Scientist: The target is a phage head closure protein from Streptococcus, or possibly one domain of it.

Target sequence: MAKIILPAEFNQLVEFGTIESVEDENTGINYAEFKSLFTLHAKTVRRSLYQTYQAEQAGLSDTKNIVIRHNAKVIDTLKCKMAGSVYDIVMVDSDDGFGFNRYDSLTLRKNKKIGA

Starting minibinder, 72 residues: GPPTAEEKLAEVDRLYLEKKGKIWQKVLADEASGKLDERAQQRHERKWDRLQDISVEAQIQILKEAAEAAAQ

Here is the predicted structure of the unmutated complex.
């Protein structure tokens, strides 16, 4: 039986982009702003108890995972914004056992310097 | 008036979601009729890949044009 793709599960809008320093016109104070470059729709995932333990041991207890349909433009130097929060991409784990990447798992850490 | 960059991006996303939904409907139909073998699955996945690439390229182009207009 062939694996069934579930496009409907990839329903979380995620913006990928960069951080720019912008000057507040009224105060003159610089602040960081997320600048979107493109969006994808991602699948949110939950960690099992074992995966949560593994993340804690690796210093990643404050991170979460999402899955995207593989896209070469998504690299770990980008930031992403979803559900009003900006995240650092800590790791990109590609599934490429068949000679082409179909899905990537992204490990995200909330960027507390840039508000939601 | 002409659409803003935000309006163009929203239209690109609307079209993407519409076409992704059609791909999903075909997957469900193939599964229900017993026609969802490995080759059928791969065809659906390739359509989804191409659809995603088209959407991303359109978004990049819209944002590029908006940035060029603001610089003039």
């Amino acid at each position: 039986m062939a694996k069934i793709i579930l496009p409907a599960e990839f329903n979380q809008l995620v913006e990928f982009g960069t951080i720019e320093s912008v000057e507040d016109e009224n105060t003159g104070i610089n602040y960081a702003e997320f600048k979107s470059l493109f969006t994808l729709h991602a699948k949110t995932v939950r960690r099992s108890l074992y995966q949560t333990y593994q993340a804690e041991q690796a210093g990643l207890s404050d991170t979460k995972n999402i899955v995207i349909r593989h896209n070469a433009k998504v690299i770990d130097t980008l930031k992403c914004k979803m559900a009003g929060s900006v995240y650092d991409i800590v790791m990109v784990d590609s599934d490429d056992g068949f000679g082409f990447n179909r899905y990537d798992s992204l490990t995200l850490r909330k960027n507390k310097k840039i508000g939601a | 008036g002409p659409p803003t960059a935000e309006e163009k991006l929203a239209e690109v996303d609307r079209l993407y979601l519409e076409k992704k939904g059609k791909i999903w409907q075909k997957v469900l139909a193939d599964e229900a009729s017993g026609k969802l073998d490995e080759r059928a699955q791969q065809r659906h996945e390739r359509k989804w890949d191409r659809l995603q690439d088209i959407s991303v390229e359109a978004q990049i182009q819209i944002l590029k044009e908006a940035a060029e207009a603001a610089a003039q």

Where does the binder sit?

Colleague: Its two helices cover the target's N-terminal stretch around Ile4 and Pro7, the strand from Ser36 to His41, and patches around Arg69, Lys73 and Phe100. All structures and outcomes here come from prediction, with nothing measured in an assay. Each mutation is made in the template, the best binder so far, and judged against it.

Scientist: The binder's Glu45, in helix 2, touches the target's Ile5 and forms a salt bridge with Arg102. What does E45Y do?

Colleague: It is predicted to be neutral. Tyr45 lies against the target's Arg69 and Phe100 instead, perhaps making up for the lost charge pair. We keep Glu45.

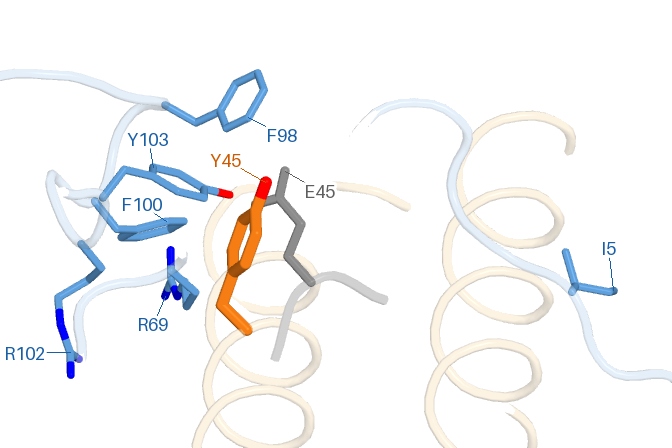
E45Y near the target's Ile5, Arg69, Phe100 and Arg102, with the old side chain gray, the new one orange and target residues blue. Only one of the repeated predictions is pictured each time, with dashes for its possible hydrogen bonds; the text counts only contacts that most of the models share.

Scientist: In helix 1, Leu17 rests against the target's His41. What about L17I?

Colleague: Predicted affinity holds steady, so Leu17 stays. Isoleucine also meets His41, suggesting that either hydrophobic shape can cover the ring.

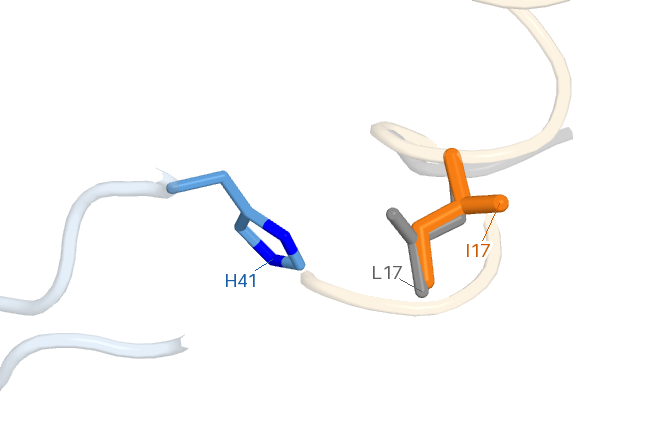
L17I beside the target's His41.

Scientist: Leu36, in the binder's loop, touches the target's Ile4. And L36M?

Colleague: No change in binding is predicted, and the template stands. Methionine makes no lasting contact with the target, so the leucine's contact probably matters little.

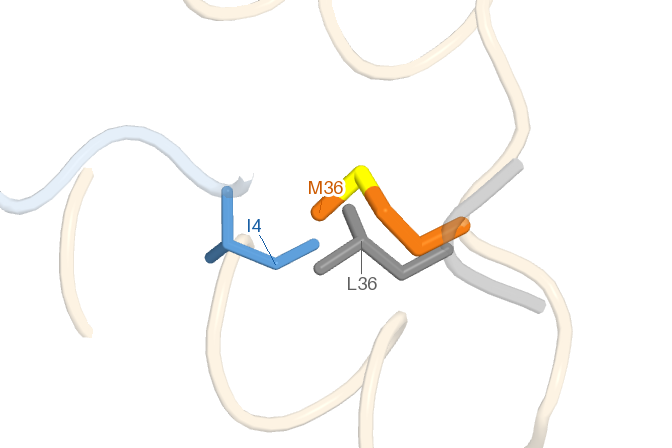
L36M with the target's Ile4.

Scientist: Tyr16 in helix 1 also lies against the target's His41. How does Y16L fare?

Colleague: It brings a large predicted loss and is dropped. The variant cannot be placed reliably on the target, so its contacts are unknown. A broad aromatic ring may support His41 in a way leucine cannot.

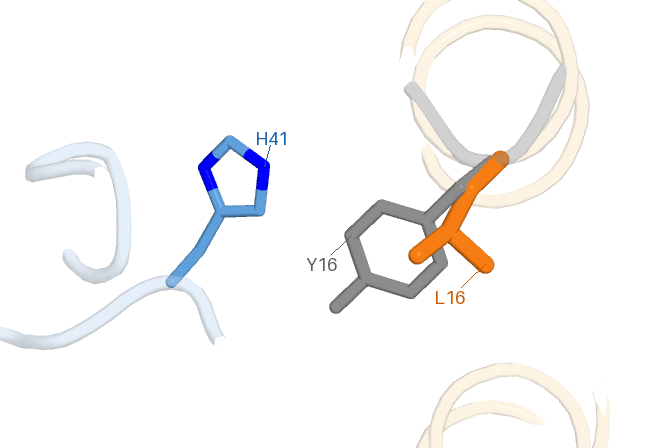
Y16L by the target's His41, with the variant laid onto the earlier design's pose.

Scientist: Leu63, late in helix 2, contacts the target's Leu37. What happens with L63R?

Colleague: Predicted affinity rises, and this design becomes the template. Arg63 lies along the target's Ser36 and Leu37, hydrogen bonding to the backbone of both and to the serine side chain. Arginine probably suits this strand because its long stem preserves the packing while its tip donates hydrogen bonds.

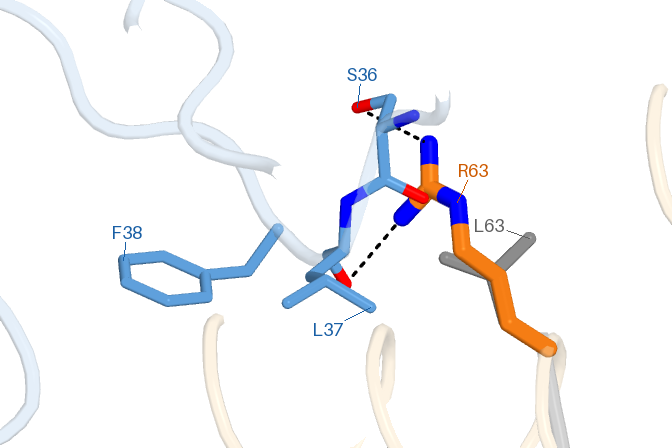
L63R against the target's Ser36, Leu37 and Phe38.

Scientist: One turn back, Ile60 now touches the target's Phe38 and Lys73. What of I60L?

Colleague: That is a predicted gain, carried forward alongside Arg63. Leu60 keeps those neighbors and also reaches the target's Leu37. Branching farther from the backbone may fit this hydrophobic patch better, and leucine generally favors helices too.

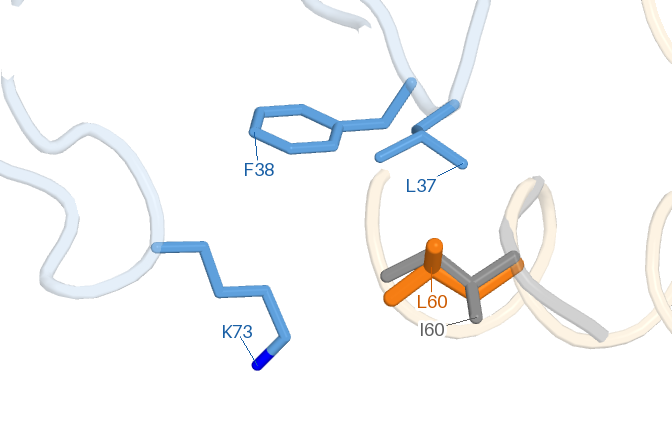
I60L among the target's Leu37, Phe38 and Lys73.

Scientist: In this template, Glu45 meets the target's Ile5, Arg69 and Phe100. How about E45T?

Colleague: It is expected to hurt, so we leave it out. Thr45 retains only Phe100. Elsewhere, the binder's Gln52 loses a hydrogen bond to the target's His70 backbone, and Leu60 loses touch with the target's Leu37. Threonine may be too short here, and it is a poor helix former.

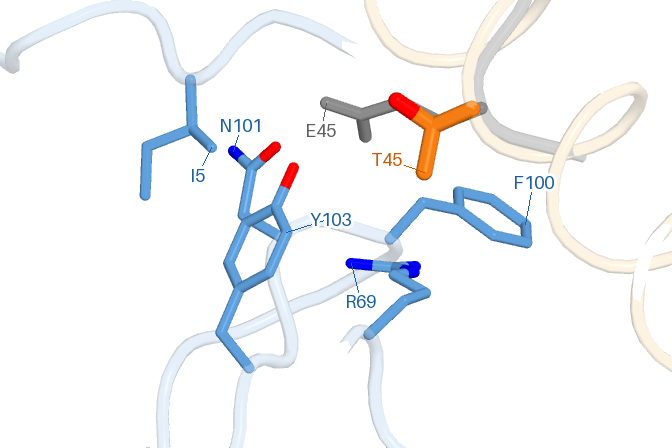
E45T near the target's Ile5, Arg69 and Phe100.

Scientist: And E45M, replacing that same glutamate by Ile5, Arg69 and Phe100?

Colleague: The predicted effect is negligible, and Glu45 remains. Methionine reaches the target's Arg69 and Phe100, as tyrosine does, which suggests that a long side chain can serve without a charge.

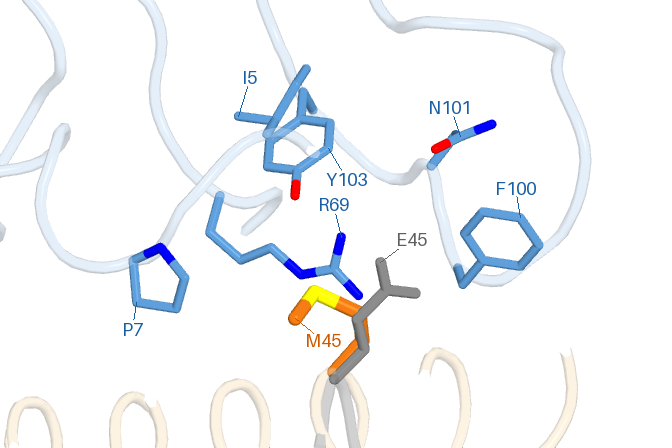
E45M with the target's Ile5, Arg69 and Phe100.

Scientist: Asp49 in helix 2 forms a salt bridge with the target's Arg69. What does D49S do?

Colleague: Predicted affinity is essentially unchanged, as is the template. Serine only grazes the target's Arg69 and Phe100. The bridge seems dispensable, perhaps because pairing charges barely repays the cost of taking them from water.

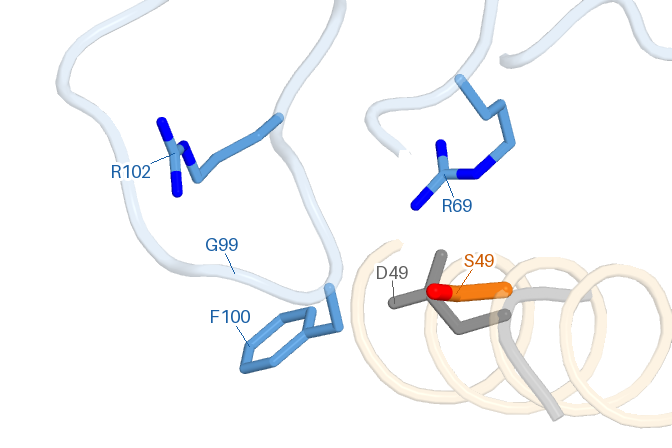
D49S near the target's Arg69 and Phe100.

Scientist: Farther along, Glu57 has a salt bridge with the target's Lys73. What about E57L?

Colleague: It is predicted to weaken binding and is set aside. Leucine hardly reaches Lys73 and cannot balance its charge. This pair appears to matter, though the binder's Glu45 also loses contact with the target's Ile5 and Phe100.

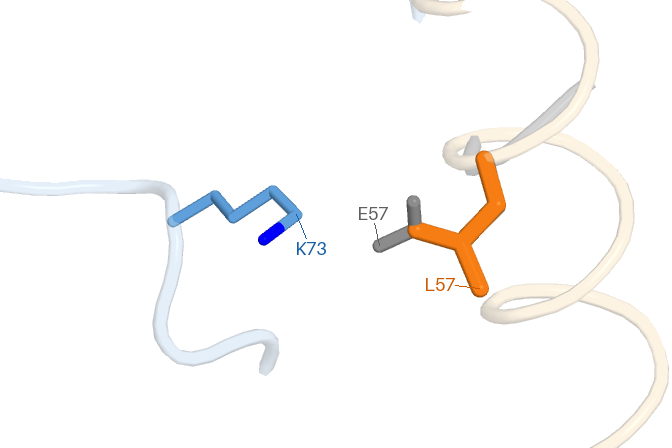
E57L opposite the target's Lys73.

Scientist: Back at Asp49, paired with the target's Arg69, how does D49E do?

Colleague: It is predicted to be neutral, so Asp49 stays. The longer glutamate bridges to both Arg69 and Arg102 on the target. With serine also tolerated, charge pairing from this position seems to count for little.

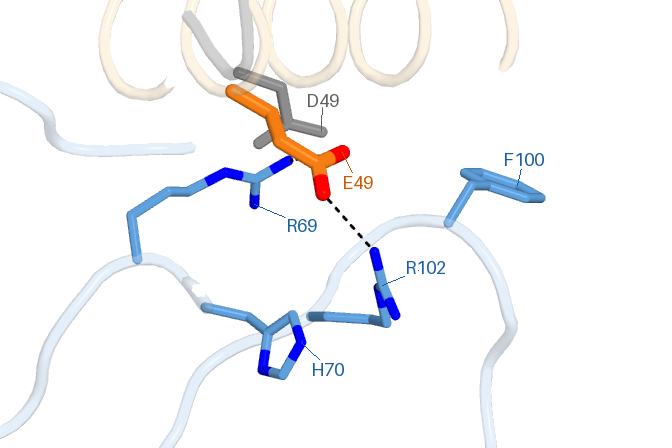
D49E with the target's Arg69 and Arg102.

Scientist: Gln59 in helix 2 sits against the target's Phe38 and Thr39, hydrogen bonding to the threonine's backbone and side chain. And Q59M?

Colleague: Predicted affinity falls sharply, and we keep Gln59. Methionine touches the same residues but makes none of those hydrogen bonds. Since its size is similar, the missing amide is the likely cause: polar groups on the strand would be covered without a partner.

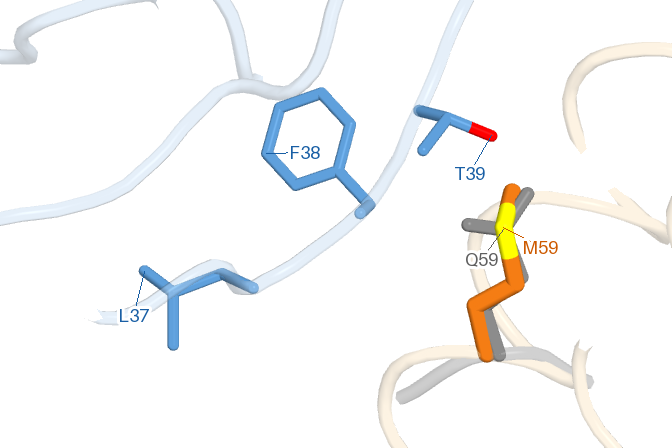
Q59M against the target's Phe38 and Thr39.

Scientist: Gln42, early in helix 2, touches the target's Phe100. What comes of Q42R?

Colleague: It is expected neither to help nor to hurt, and is not kept. Arginine meets Phe100 too, while the binder's Glu45 and Arg46 lose contact with it. That ring may be undemanding about its partners.

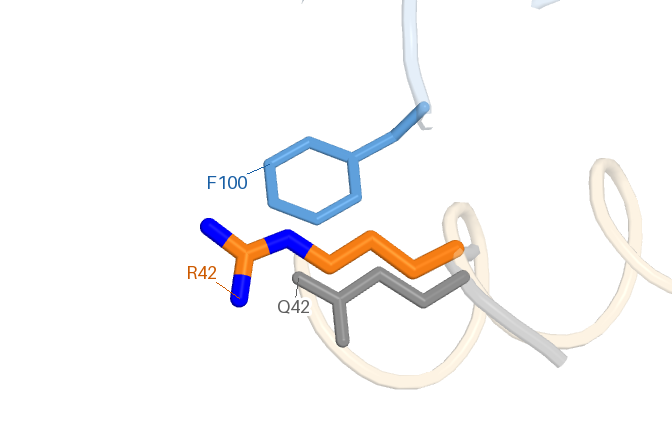
Q42R beside the target's Phe100.

Scientist: Returning to Leu17, against the target's His41, what does L17N do?

Colleague: It is predicted to be strongly deleterious, so Leu17 remains. Asparagine makes only faint contact with His41. Given that isoleucine is tolerated, the position probably needs hydrophobic bulk, and asparagine's weak helix preference may add to the cost.

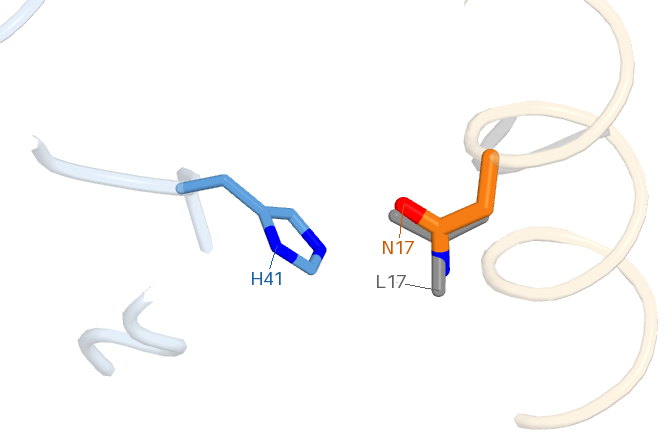
L17N next to the target's His41.

Scientist: What about E45I, at the glutamate touching the target's Ile5, Arg69 and Phe100?

Colleague: Binding is predicted to stay about level, and the template is unchanged. Like threonine, isoleucine keeps only Phe100, and the binder's Gln52 again loses its bond to the target's His70. The contacts therefore don't explain why the two differ. Isoleucine's greater hydrophobic bulk or better helix preference might.

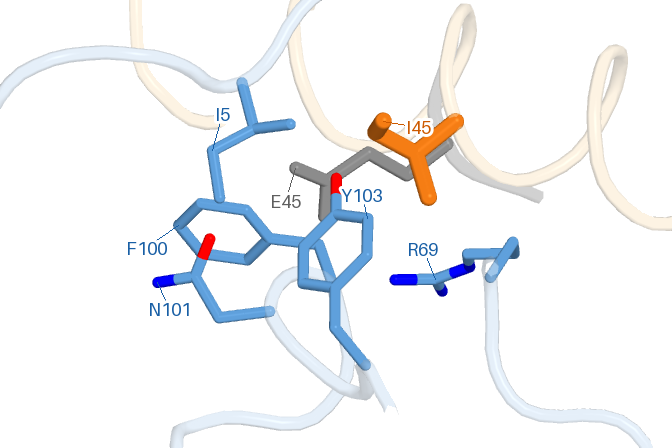
E45I near the target's Ile5, Arg69 and Phe100.

Scientist: Asp53, midway along helix 2, only brushes the target's Asn71. How does D53L fare?

Colleague: It gives a predicted loss and is discarded. Leucine's contact with Asn71 is just as marginal, so contacts offer no clear explanation. A hydrophobic group may simply be ill suited to these polar surroundings.

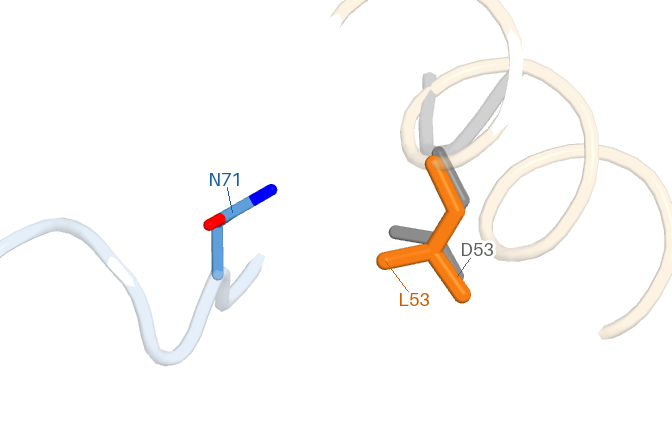
D53L with the target's Asn71.

Scientist: Trp48 in helix 2 nestles against the target's Pro7, Phe10, Arg69 and Tyr103. What happens with W48F?

Colleague: It is predicted to strengthen binding and becomes the template. Phe48 keeps only Pro7 and Arg69, and the binder's Lys20 loses its hydrogen bonds to the target's backbone. However, the binder's Val27 and Glu45 now reach the target's Ile4, and Gln42 hydrogen bonds to the target's Arg102. The smaller ring may let the surfaces settle together differently.

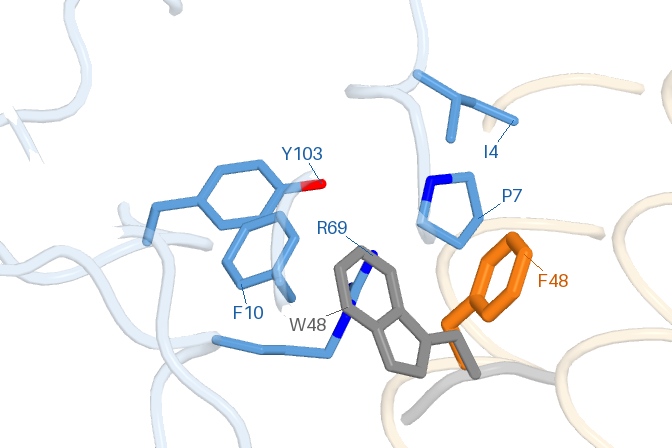
W48F among the target's Pro7, Phe10, Arg69 and Tyr103.

Scientist: Gln52, a turn along, lies against the target's Leu40 and Arg69 and hydrogen bonds to the backbone of Arg69 and His70. What about Q52D?

Colleague: Predicted affinity falls steeply, so Gln52 stays. Aspartate keeps only the Leu40 contact and forms no salt bridge with Arg69. It is probably too short, and unlike glutamine it cannot donate hydrogen bonds to backbone carbonyls.

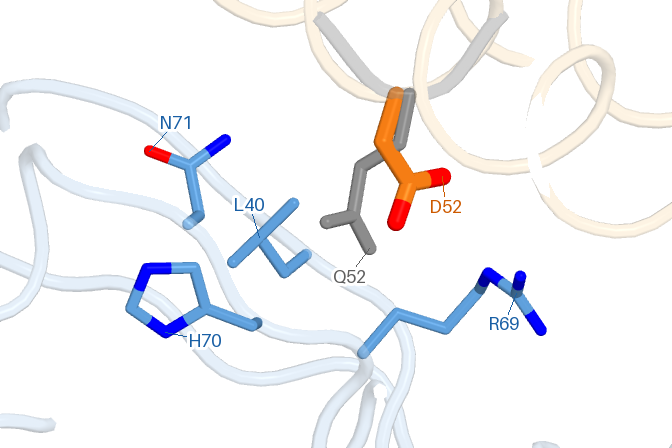
Q52D near the target's Leu40, Arg69 and His70.

Scientist: Which design comes out best overall?

Colleague: The one combining L63R, I60L and W48F. It shows a large predicted gain over the start, and its interface is modelled with confidence.

Final sequence: GPPTAEEKLAEVDRLYLEKKGKIWQKVLADEASGKLDERAQQRHERKFDRLQDISVEAQLQIRKEAAEAAAQ

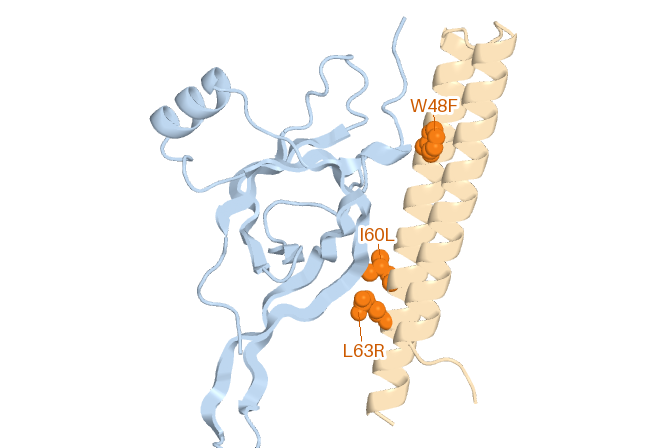
The final complex, with the target pale blue, the binder pale orange and side chains that differ from the start as orange spheres.

Scientist: So what does this target want from a binder?

Colleague: The predictions favor hydrogen bonds to its backbone, flanked by well-fitted hydrophobic groups. On helix 2, that means Gln52 for the target's Arg69 and His70, Gln59 for Thr39, and Arg63 for Ser36 and Leu37. They favor leucine at binder position 60, phenylalanine over tryptophan at 48, and Glu57 opposite the target's Lys73. On helix 1, they favor covering the target's His41 with Tyr16 and either leucine or isoleucine at 17.

Binder positions 36, 42 and 49 tolerate the substitutions tried, as does 45 apart from threonine. The predictions argue against giving up the amides at 52 and 59, replacing the ring at 16 with leucine, putting asparagine at 17, or swapping the acids at 53 and 57 for leucine.